# Shaping a minibinder for a DUF2239 family protein

The target is a bacterial DUF2239 family protein: MLPSESRSCTAFDGTRLLASGAPDEVAAALRRAAAAGAAGPLLVFDDRSGHPVEFDLRGSEAELRAQAPPPRGRGRPRLGVSAREVTLLPRHWDWLAAQPGGASAVLRRLVERAMRDGGAQRAREAGEAVDRFMLAMAGDLPGYEEASRAFWRGQRADFARLTDPWPVDVRDHLRRLAAIAWDEAGR

The starting minibinder is: GDEDDEDDEEELKKEYIKYKLKEDQKLIEYLFRQVDNHPGFTPAEREEYKKRIRKQQRQFLRLLEELL

Modelled complex:
Amino acid sequence: MLPSESRSCTAFDGTRLLASGAPDEVAAALRRAAAAGAAGPLLVFDDRSGHPVEFDLRGSEAELRAQAPPPRGRGRPRLGVSAREVTLLPRHWDWLAAQPGGASAVLRRLVERAMRDGGAQRAREAGEAVDRFMLAMAGDLPGYEEASRAFWRGQRADFARLTDPWPVDVRDHLRRLAAIAWDEAGR
Amino acid sequence: GDEDDEDDEEELKKEYIKYKLKEDQKLIEYLFRQVDNHPGFTPAEREEYKKRIRKQQRQFLRLLEELL
Repeated sequence: MLPSESRSCTAFDGTRLLASGAPDEVAAALRRAAAAGAAGPLLVFDDRSGHPVEFDLRGSEAELRAQAPPPRGRGRPRLGVSAREVTLLPRHWDWLAAQPGGASAVLRRLVERAMRDGGAQRAREAGEAVDRFMLAMAGDLPGYEEASRAFWRGQRADFARLTDPWPVDVRDHLRRLAAIAWDEAGR
Repeated sequence: GDEDDEDDEEELKKEYIKYKLKEDQKLIEYLFRQVDNHPGFTPAEREEYKKRIRKQQRQFLRLLEELL
């Protein structure tokens, strides 16, 4: 079993695919492209979340890996709560106030339950990854708005037609992300 | 309170839109940084890519306004 897909990223030189894989492998490819005189901007995206992955190409890849590594094997978690201000509707506050245990405890339990509902959360995260990648790499292309609507509506044939003329490496990666998002949403 | 209740779902939609705007602005700033930090771009190349990024911002904002 290879859980590395949750930690993989994909790098582009403009619209041309440079590399896909673990962050340290992608960083090596980026250094080579920068040294060889990359023709376009060097852009990197996390394959799961669609968030940009920023590398310091003169500095330390260790900073990126230190920020990204999942904490596996640390077996002493403590409750470290932090306070943050949130805005809810008045009826939400009324409902929370009526619950035994207080608003903070109830909210923590509800959030924990939603986190355990992996299907809905995975579908949402995958859809947001498509949205981020499409904006970043295709947001200035003809048909972007229509393709975005087709994606969110689950219109696979329209999405394929609308993205057909887009740069091939961008189009192919986007379609892979879209297929994942639709599969997670049960479409 | 019935005017408050009628607007509850609209208020949640507004908060989600604010979240999306902030997230998308971070992405746009990343694109600008990659263009600005590119060691091989001429001034003309840099400006051409920045024009594309500004178009991306405008097209995103139009799409978001349709959702409102």

All structures and changes in binding described here are computed predictions, not measurements.

## Along the two binder helices

With Asp8 to His and Leu63 to Gly in the binder, predicted binding suffers. Asp8 lies against target Leu89 and forms a salt bridge with target Arg91, while Leu63 rests on target Tyr144, Glu145 and Arg149. Neither replacement keeps a steady contact. The lost charge pair, the lost nonpolar surface or both could be responsible. The starting design remains our baseline, the best design so far.

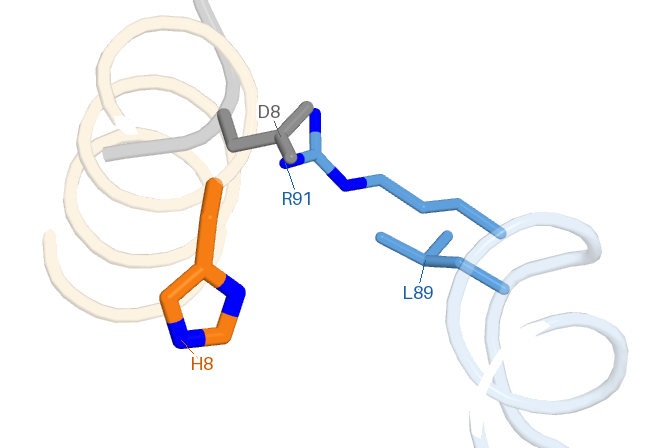
Binder Asp8 to His near target Leu89 and Arg91, with the old side chain gray, the new one orange and target residues blue. These views use one predicted model apiece and draw its polar contacts as dashes; some don't hold up in repeat predictions, and the text doesn't count them.

Changing Leu12 to His and Leu27 to Gln hurts predicted binding badly. In the baseline, Leu12 touches target Leu89 and His92, and Leu27 nestles among target Pro52, Arg132, Leu135 and Ala136. A polar amide probably suits that largely greasy patch poorly, but the variant cannot be placed reliably on the target, and neither substitution is tested alone. Both are dropped.

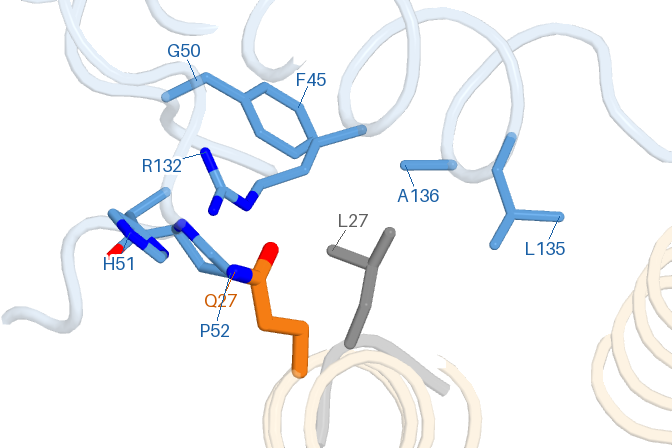
Binder Leu27 to Gln, overlaid on the baseline pose near target Pro52, Arg132, Leu135 and Ala136.

If we introduce Glu23 to Asp and Gln59 to Arg, we see tighter predicted binding. The shorter Asp23 keeps the salt bridge to target Arg132, although it sits near the like-charged target Glu128. Where Gln59 simply leans on target Tyr144, Arg59 also lies against target Glu145 and hydrogen-bonds to the target backbone at Gly139 and Leu141. Binder Arg52 gains contact with target Asp140 too. Arginine's reach and hydrogen-bond donors plausibly suit this loop, though the credit belongs to the pair. Both enter the baseline.

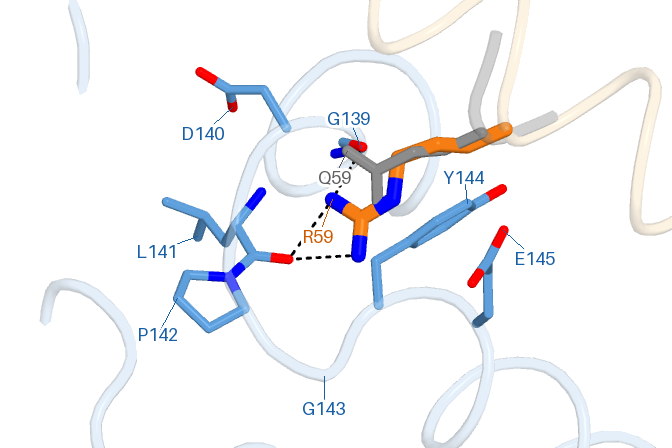
Binder Gln59 to Arg beside target Gly139, Leu141, Tyr144 and Glu145.

## The target's acidic helices and Leu89 loop

The variant with Asp7 to Glu and Lys20 to Arg is predicted to bind about as well as the baseline. Position 7 has no stable partner either way. Lys20 pairs with target Glu128 and Asp131, whereas Arg20 pairs only with Asp131. New hydrogen bonds, from binder Tyr19 to target Glu128 and binder Gln34 to target Glu54, may compensate. The baseline stays.

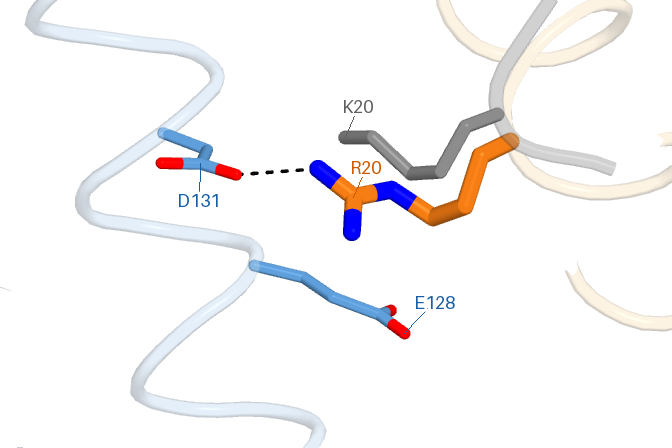
Binder Lys20 to Arg beside target Glu128 and Asp131.

With Lys20 to Arg, Val35 to Ile and Leu63 to Trp, modelled binding suffers greatly. Arg20 again bridges only to target Asp131, and Ile35 merely grazes target Pro41, where valine sat snugly. Trp63 meets target Glu145 and Ser148 but gives up leucine's contacts with target Tyr144 and Arg149. Binder Leu27 also loses touch with target Arg132. Since Arg20 was tolerated before, the extra bulk at 35 or 63 is the likelier problem. None is kept.

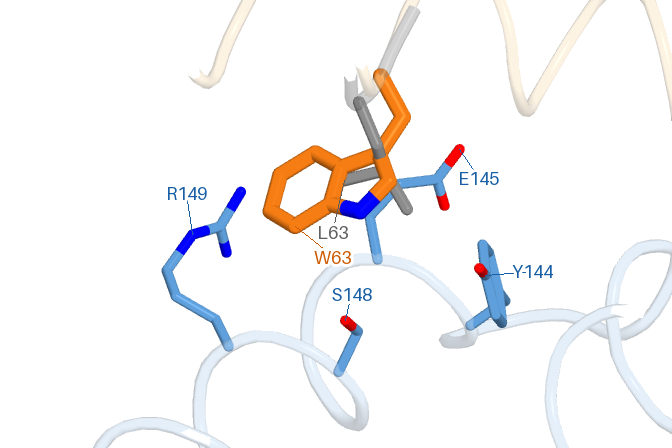
Binder Leu63 to Trp among target Tyr144, Glu145, Ser148 and Arg149.

Changing Leu12 to Glu and Lys51 to Arg is neutral for predicted binding. Leu12 no longer has a steady target contact in this baseline, and neither Glu12 nor either residue at 51 makes one. Binder Asp5 loses a salt bridge to target Arg91 and binder Asp8 leaves target Leu89, suggesting that these peripheral contacts matter little. The variant is set aside.

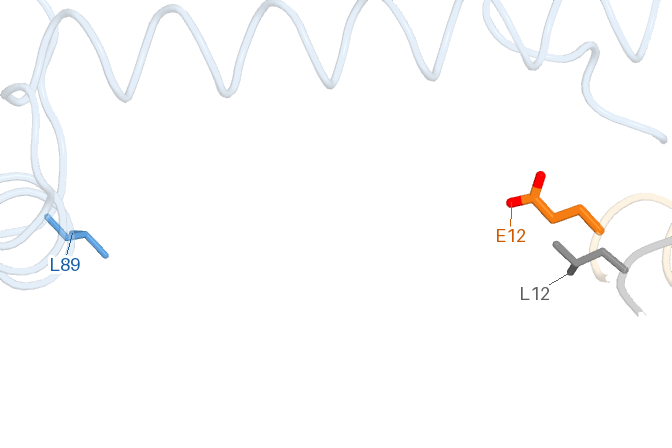
Binder Leu12 to Glu near target Leu89.

## Around target Leu135 and Leu43

Introduce Asp4 to Leu, Glu15 to Ala and Gln56 to Gly, and predicted binding is far looser. Asp4 and Glu15 have no steady partners in the baseline. Gln56 hydrogen-bonds to the target backbone at Leu135 and Ala136 and rests against target Gly139 and Asp140. Glycine cannot make those side-chain bonds, and the other substitutions remove negative charge from the first helix. With no dependable pose for the variant, the cause is unresolved, and the baseline stands.

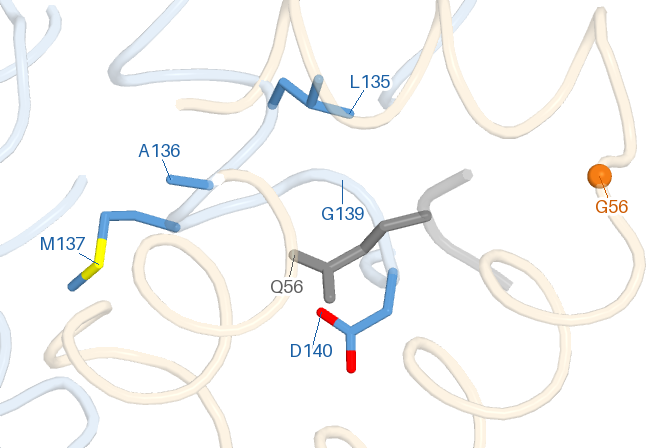
Binder Gln56 to Gly, overlaid on the baseline pose near target Leu135, Ala136, Gly139 and Asp140.

The variant with Arg52 to Lys and Phe60 to Trp roughly matches the baseline in computed binding. Lys52 only brushes target Asp140, where arginine made fuller contact, and Trp60 lies on target Leu135 as phenylalanine did. Elsewhere, salt bridges to target Glu128 and Glu145 give way, while hydrogen bonds to target Glu128 and Glu54 appear. Position 60 seems to have room for a larger ring, but neither substitution is adopted.

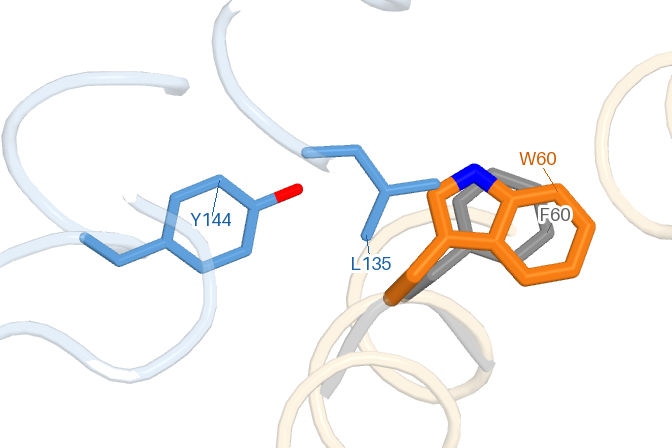
Binder Phe60 to Trp beside target Leu135 and Tyr144.

With Asp8 to Leu, Gln34 to Tyr and Val35 to Gly, expected binding falls sharply. The original residues touch target Leu89, Leu43 and Pro41, respectively. Tyrosine might crowd the target strand, while glycine removes a nonpolar contact and may loosen the binder helix. These are guesses, because the variant's placement is uncertain. It is discarded.

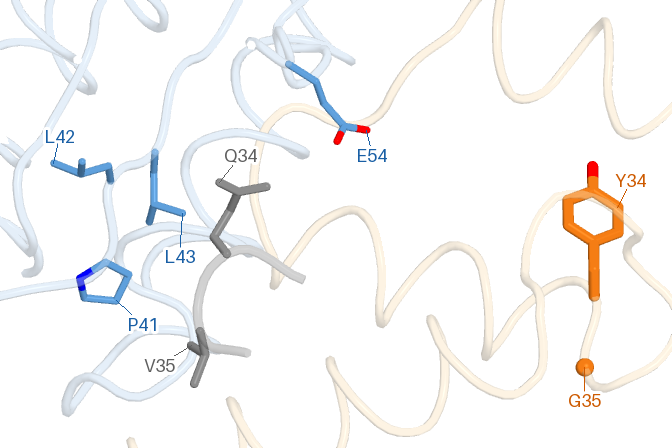
Binder Gln34 to Tyr and Val35 to Gly, overlaid on the baseline pose near target Pro41, Leu43 and Glu54.

Changing Lys20 to Arg, Asn37 to Arg and Gln56 to Gly helps predicted binding. Asn37 had no regular partner, but Arg37 reaches target Glu54 to form a salt bridge. Arg20 keeps the bridge to target Asp131 and lies against target Glu128, which gains contacts from binder Tyr16 and Tyr19. Gly56 loses glutamine's hydrogen bonds and only skims the target.

The new charge pair at 37 is a plausible source of the gain, though no variant isolates it. Gly56 is evidently tolerable here, so it seems unlikely to explain the earlier steep loss by itself. All three substitutions join the baseline.

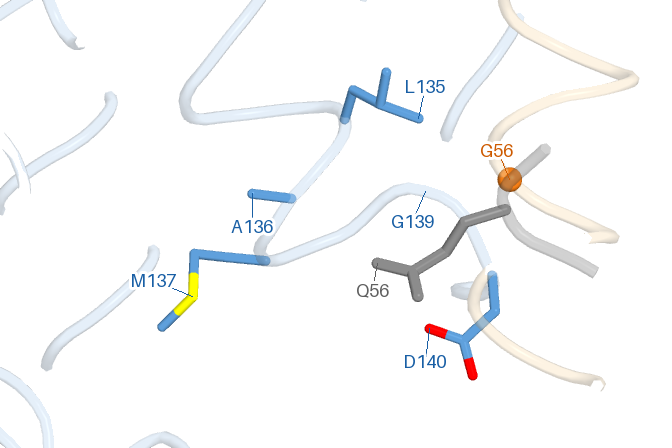
Binder Gln56 to Gly beside target Leu135, Ala136, Gly139 and Asp140.

## Around target Pro41 and Glu54

If we introduce Glu29 to Lys and Tyr49 to His, predicted binding holds steady. Position 29 has no lasting target contact with either charge, and His49 rests on target Pro41 as tyrosine did. Nearby, binder His38 leaves Pro41 and shifts a hydrogen bond from the backbone of target Ala39 to that of Ala38, while binder Phe41 picks up target Gly40. The baseline is unchanged.

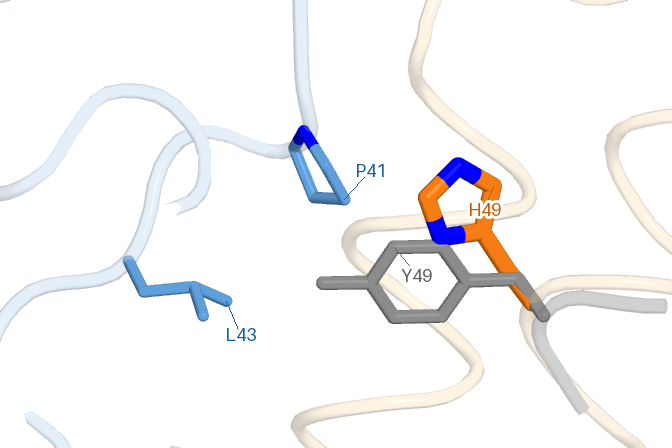
Binder Tyr49 to His beside target Pro41 and Leu43.

Set against the baseline, the variant with Asp7 to Glu, Leu21 to Val and Tyr49 to His is modelled to bind about the same. Positions 7 and 21 lack steady partners before and after. His49 again sits on target Pro41, with the same rearrangement of the binder loop, and binder Asp23 fits less closely against target Arg132. Nothing is carried forward.

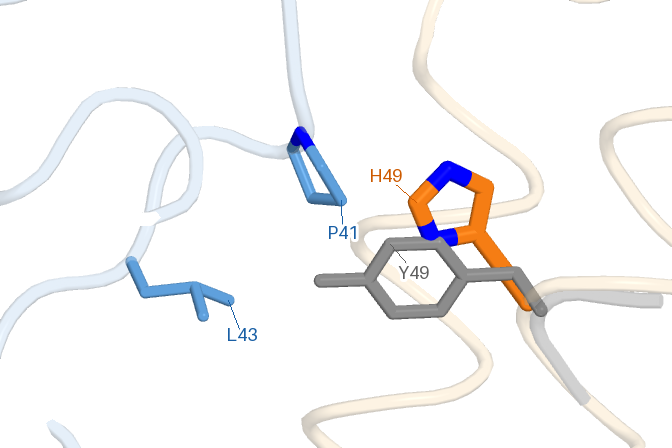
Binder Tyr49 to His near target Pro41 and Leu43.

With just Asp7 to Glu and Tyr49 to His, predicted binding is essentially unaffected. Glu7 finds no consistent partner, His49 keeps the contact with target Pro41, and the binder loop shifts as before. Comparison with the previous variant suggests that leucine and valine serve equally at 21. We keep the baseline.

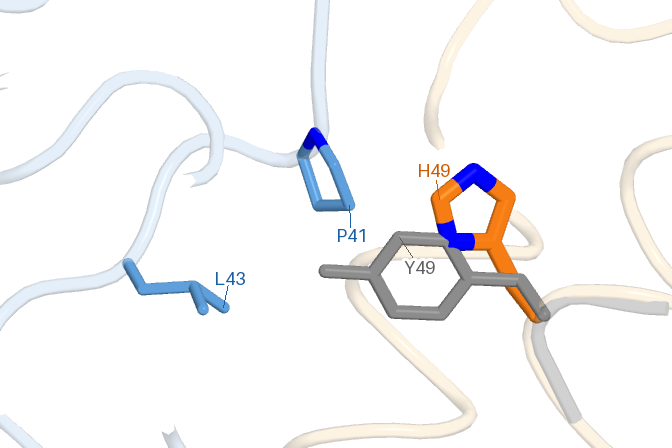
Binder Tyr49 to His, shown with target Pro41 and Leu43.

Changing Asp7 to Trp and Arg33 to Lys is neutral for computed binding. Even a large ring at 7 makes no steady contact. Lys33 preserves arginine's salt bridge to target Glu54 and also lies against it, so either positive side chain appears to suffice. Neither substitution is retained.

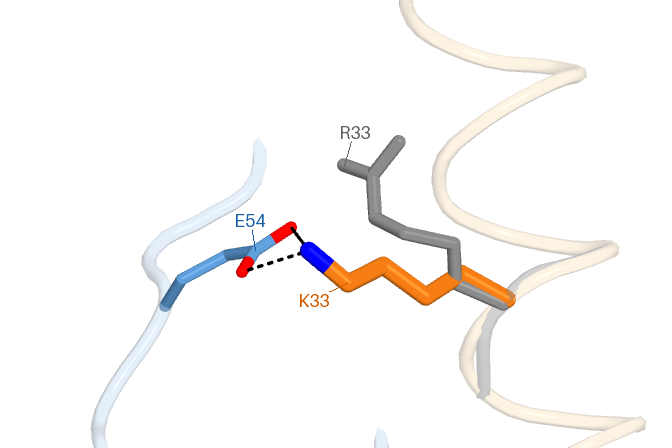
Binder Arg33 to Lys beside target Glu54.

Introduce Tyr49 to Phe and Leu64 to Met, and expected binding stays level. Phe49 still rests on target Pro41, suggesting that tyrosine's hydroxyl is dispensable. Neither residue at 64 engages the target consistently. The baseline stands.

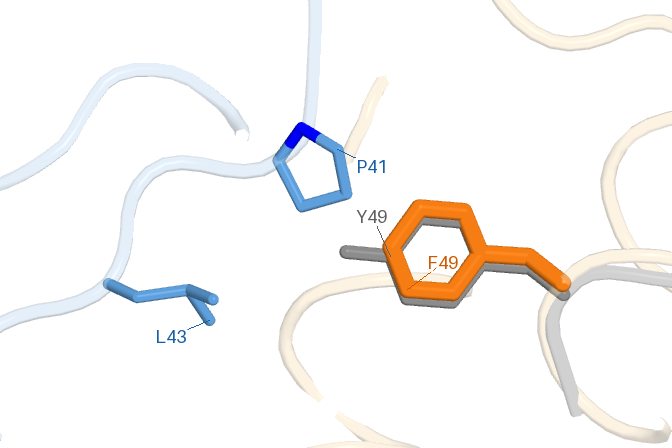
Binder Tyr49 to Phe beside target Pro41 and Leu43.

## The whole interface

The best design carries Lys20 to Arg, Glu23 to Asp, Asn37 to Arg, Gln56 to Gly and Gln59 to Arg. It is predicted to bind far better than the start, with a confidently modelled interface.

Its sequence is: GDEDDEDDEEELKKEYIKYRLKDDQKLIEYLFRQVDRHPGFTPAEREEYKKRIRKGQRRFLRLLEELL

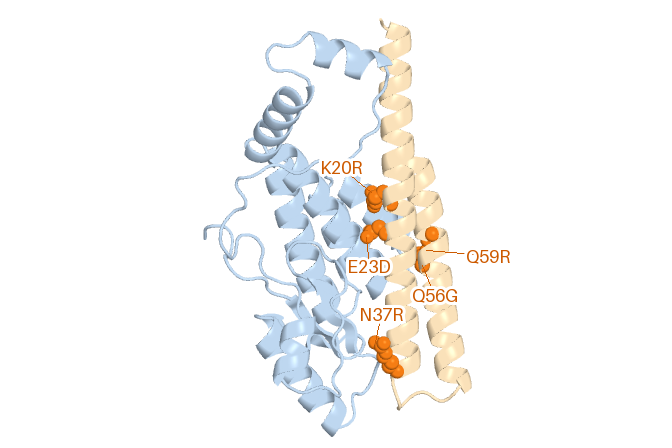
The final complex, with the target pale blue, the binder pale orange and side chains that differ from the start as orange spheres.

The predictions favor a nonpolar core in the binder: Leu27 against target Pro52, Leu135 and Ala136, Tyr30 and Leu31 on target Leu43, an aromatic ring at 60 on target Leu135, and leucine at 63 beside target Tyr144. At binder position 49, tyrosine, histidine and phenylalanine all suit target Pro41.

Around that core, they favor complementary charges: positive binder side chains at 33 and 37 for target Glu54 and at 20 for target Asp131, and an acid at 23 for target Arg132. Arginine at binder position 59 can reach both target Glu145 and the neighboring loop backbone.

They argue against a polar residue at binder position 27, glycine or added bulk at 35 or 63, and a large ring at 34, although each was tested only alongside other substitutions. Binder positions 7, 21, 29, 51 and 64 make no steady target contact and appear to offer little gain.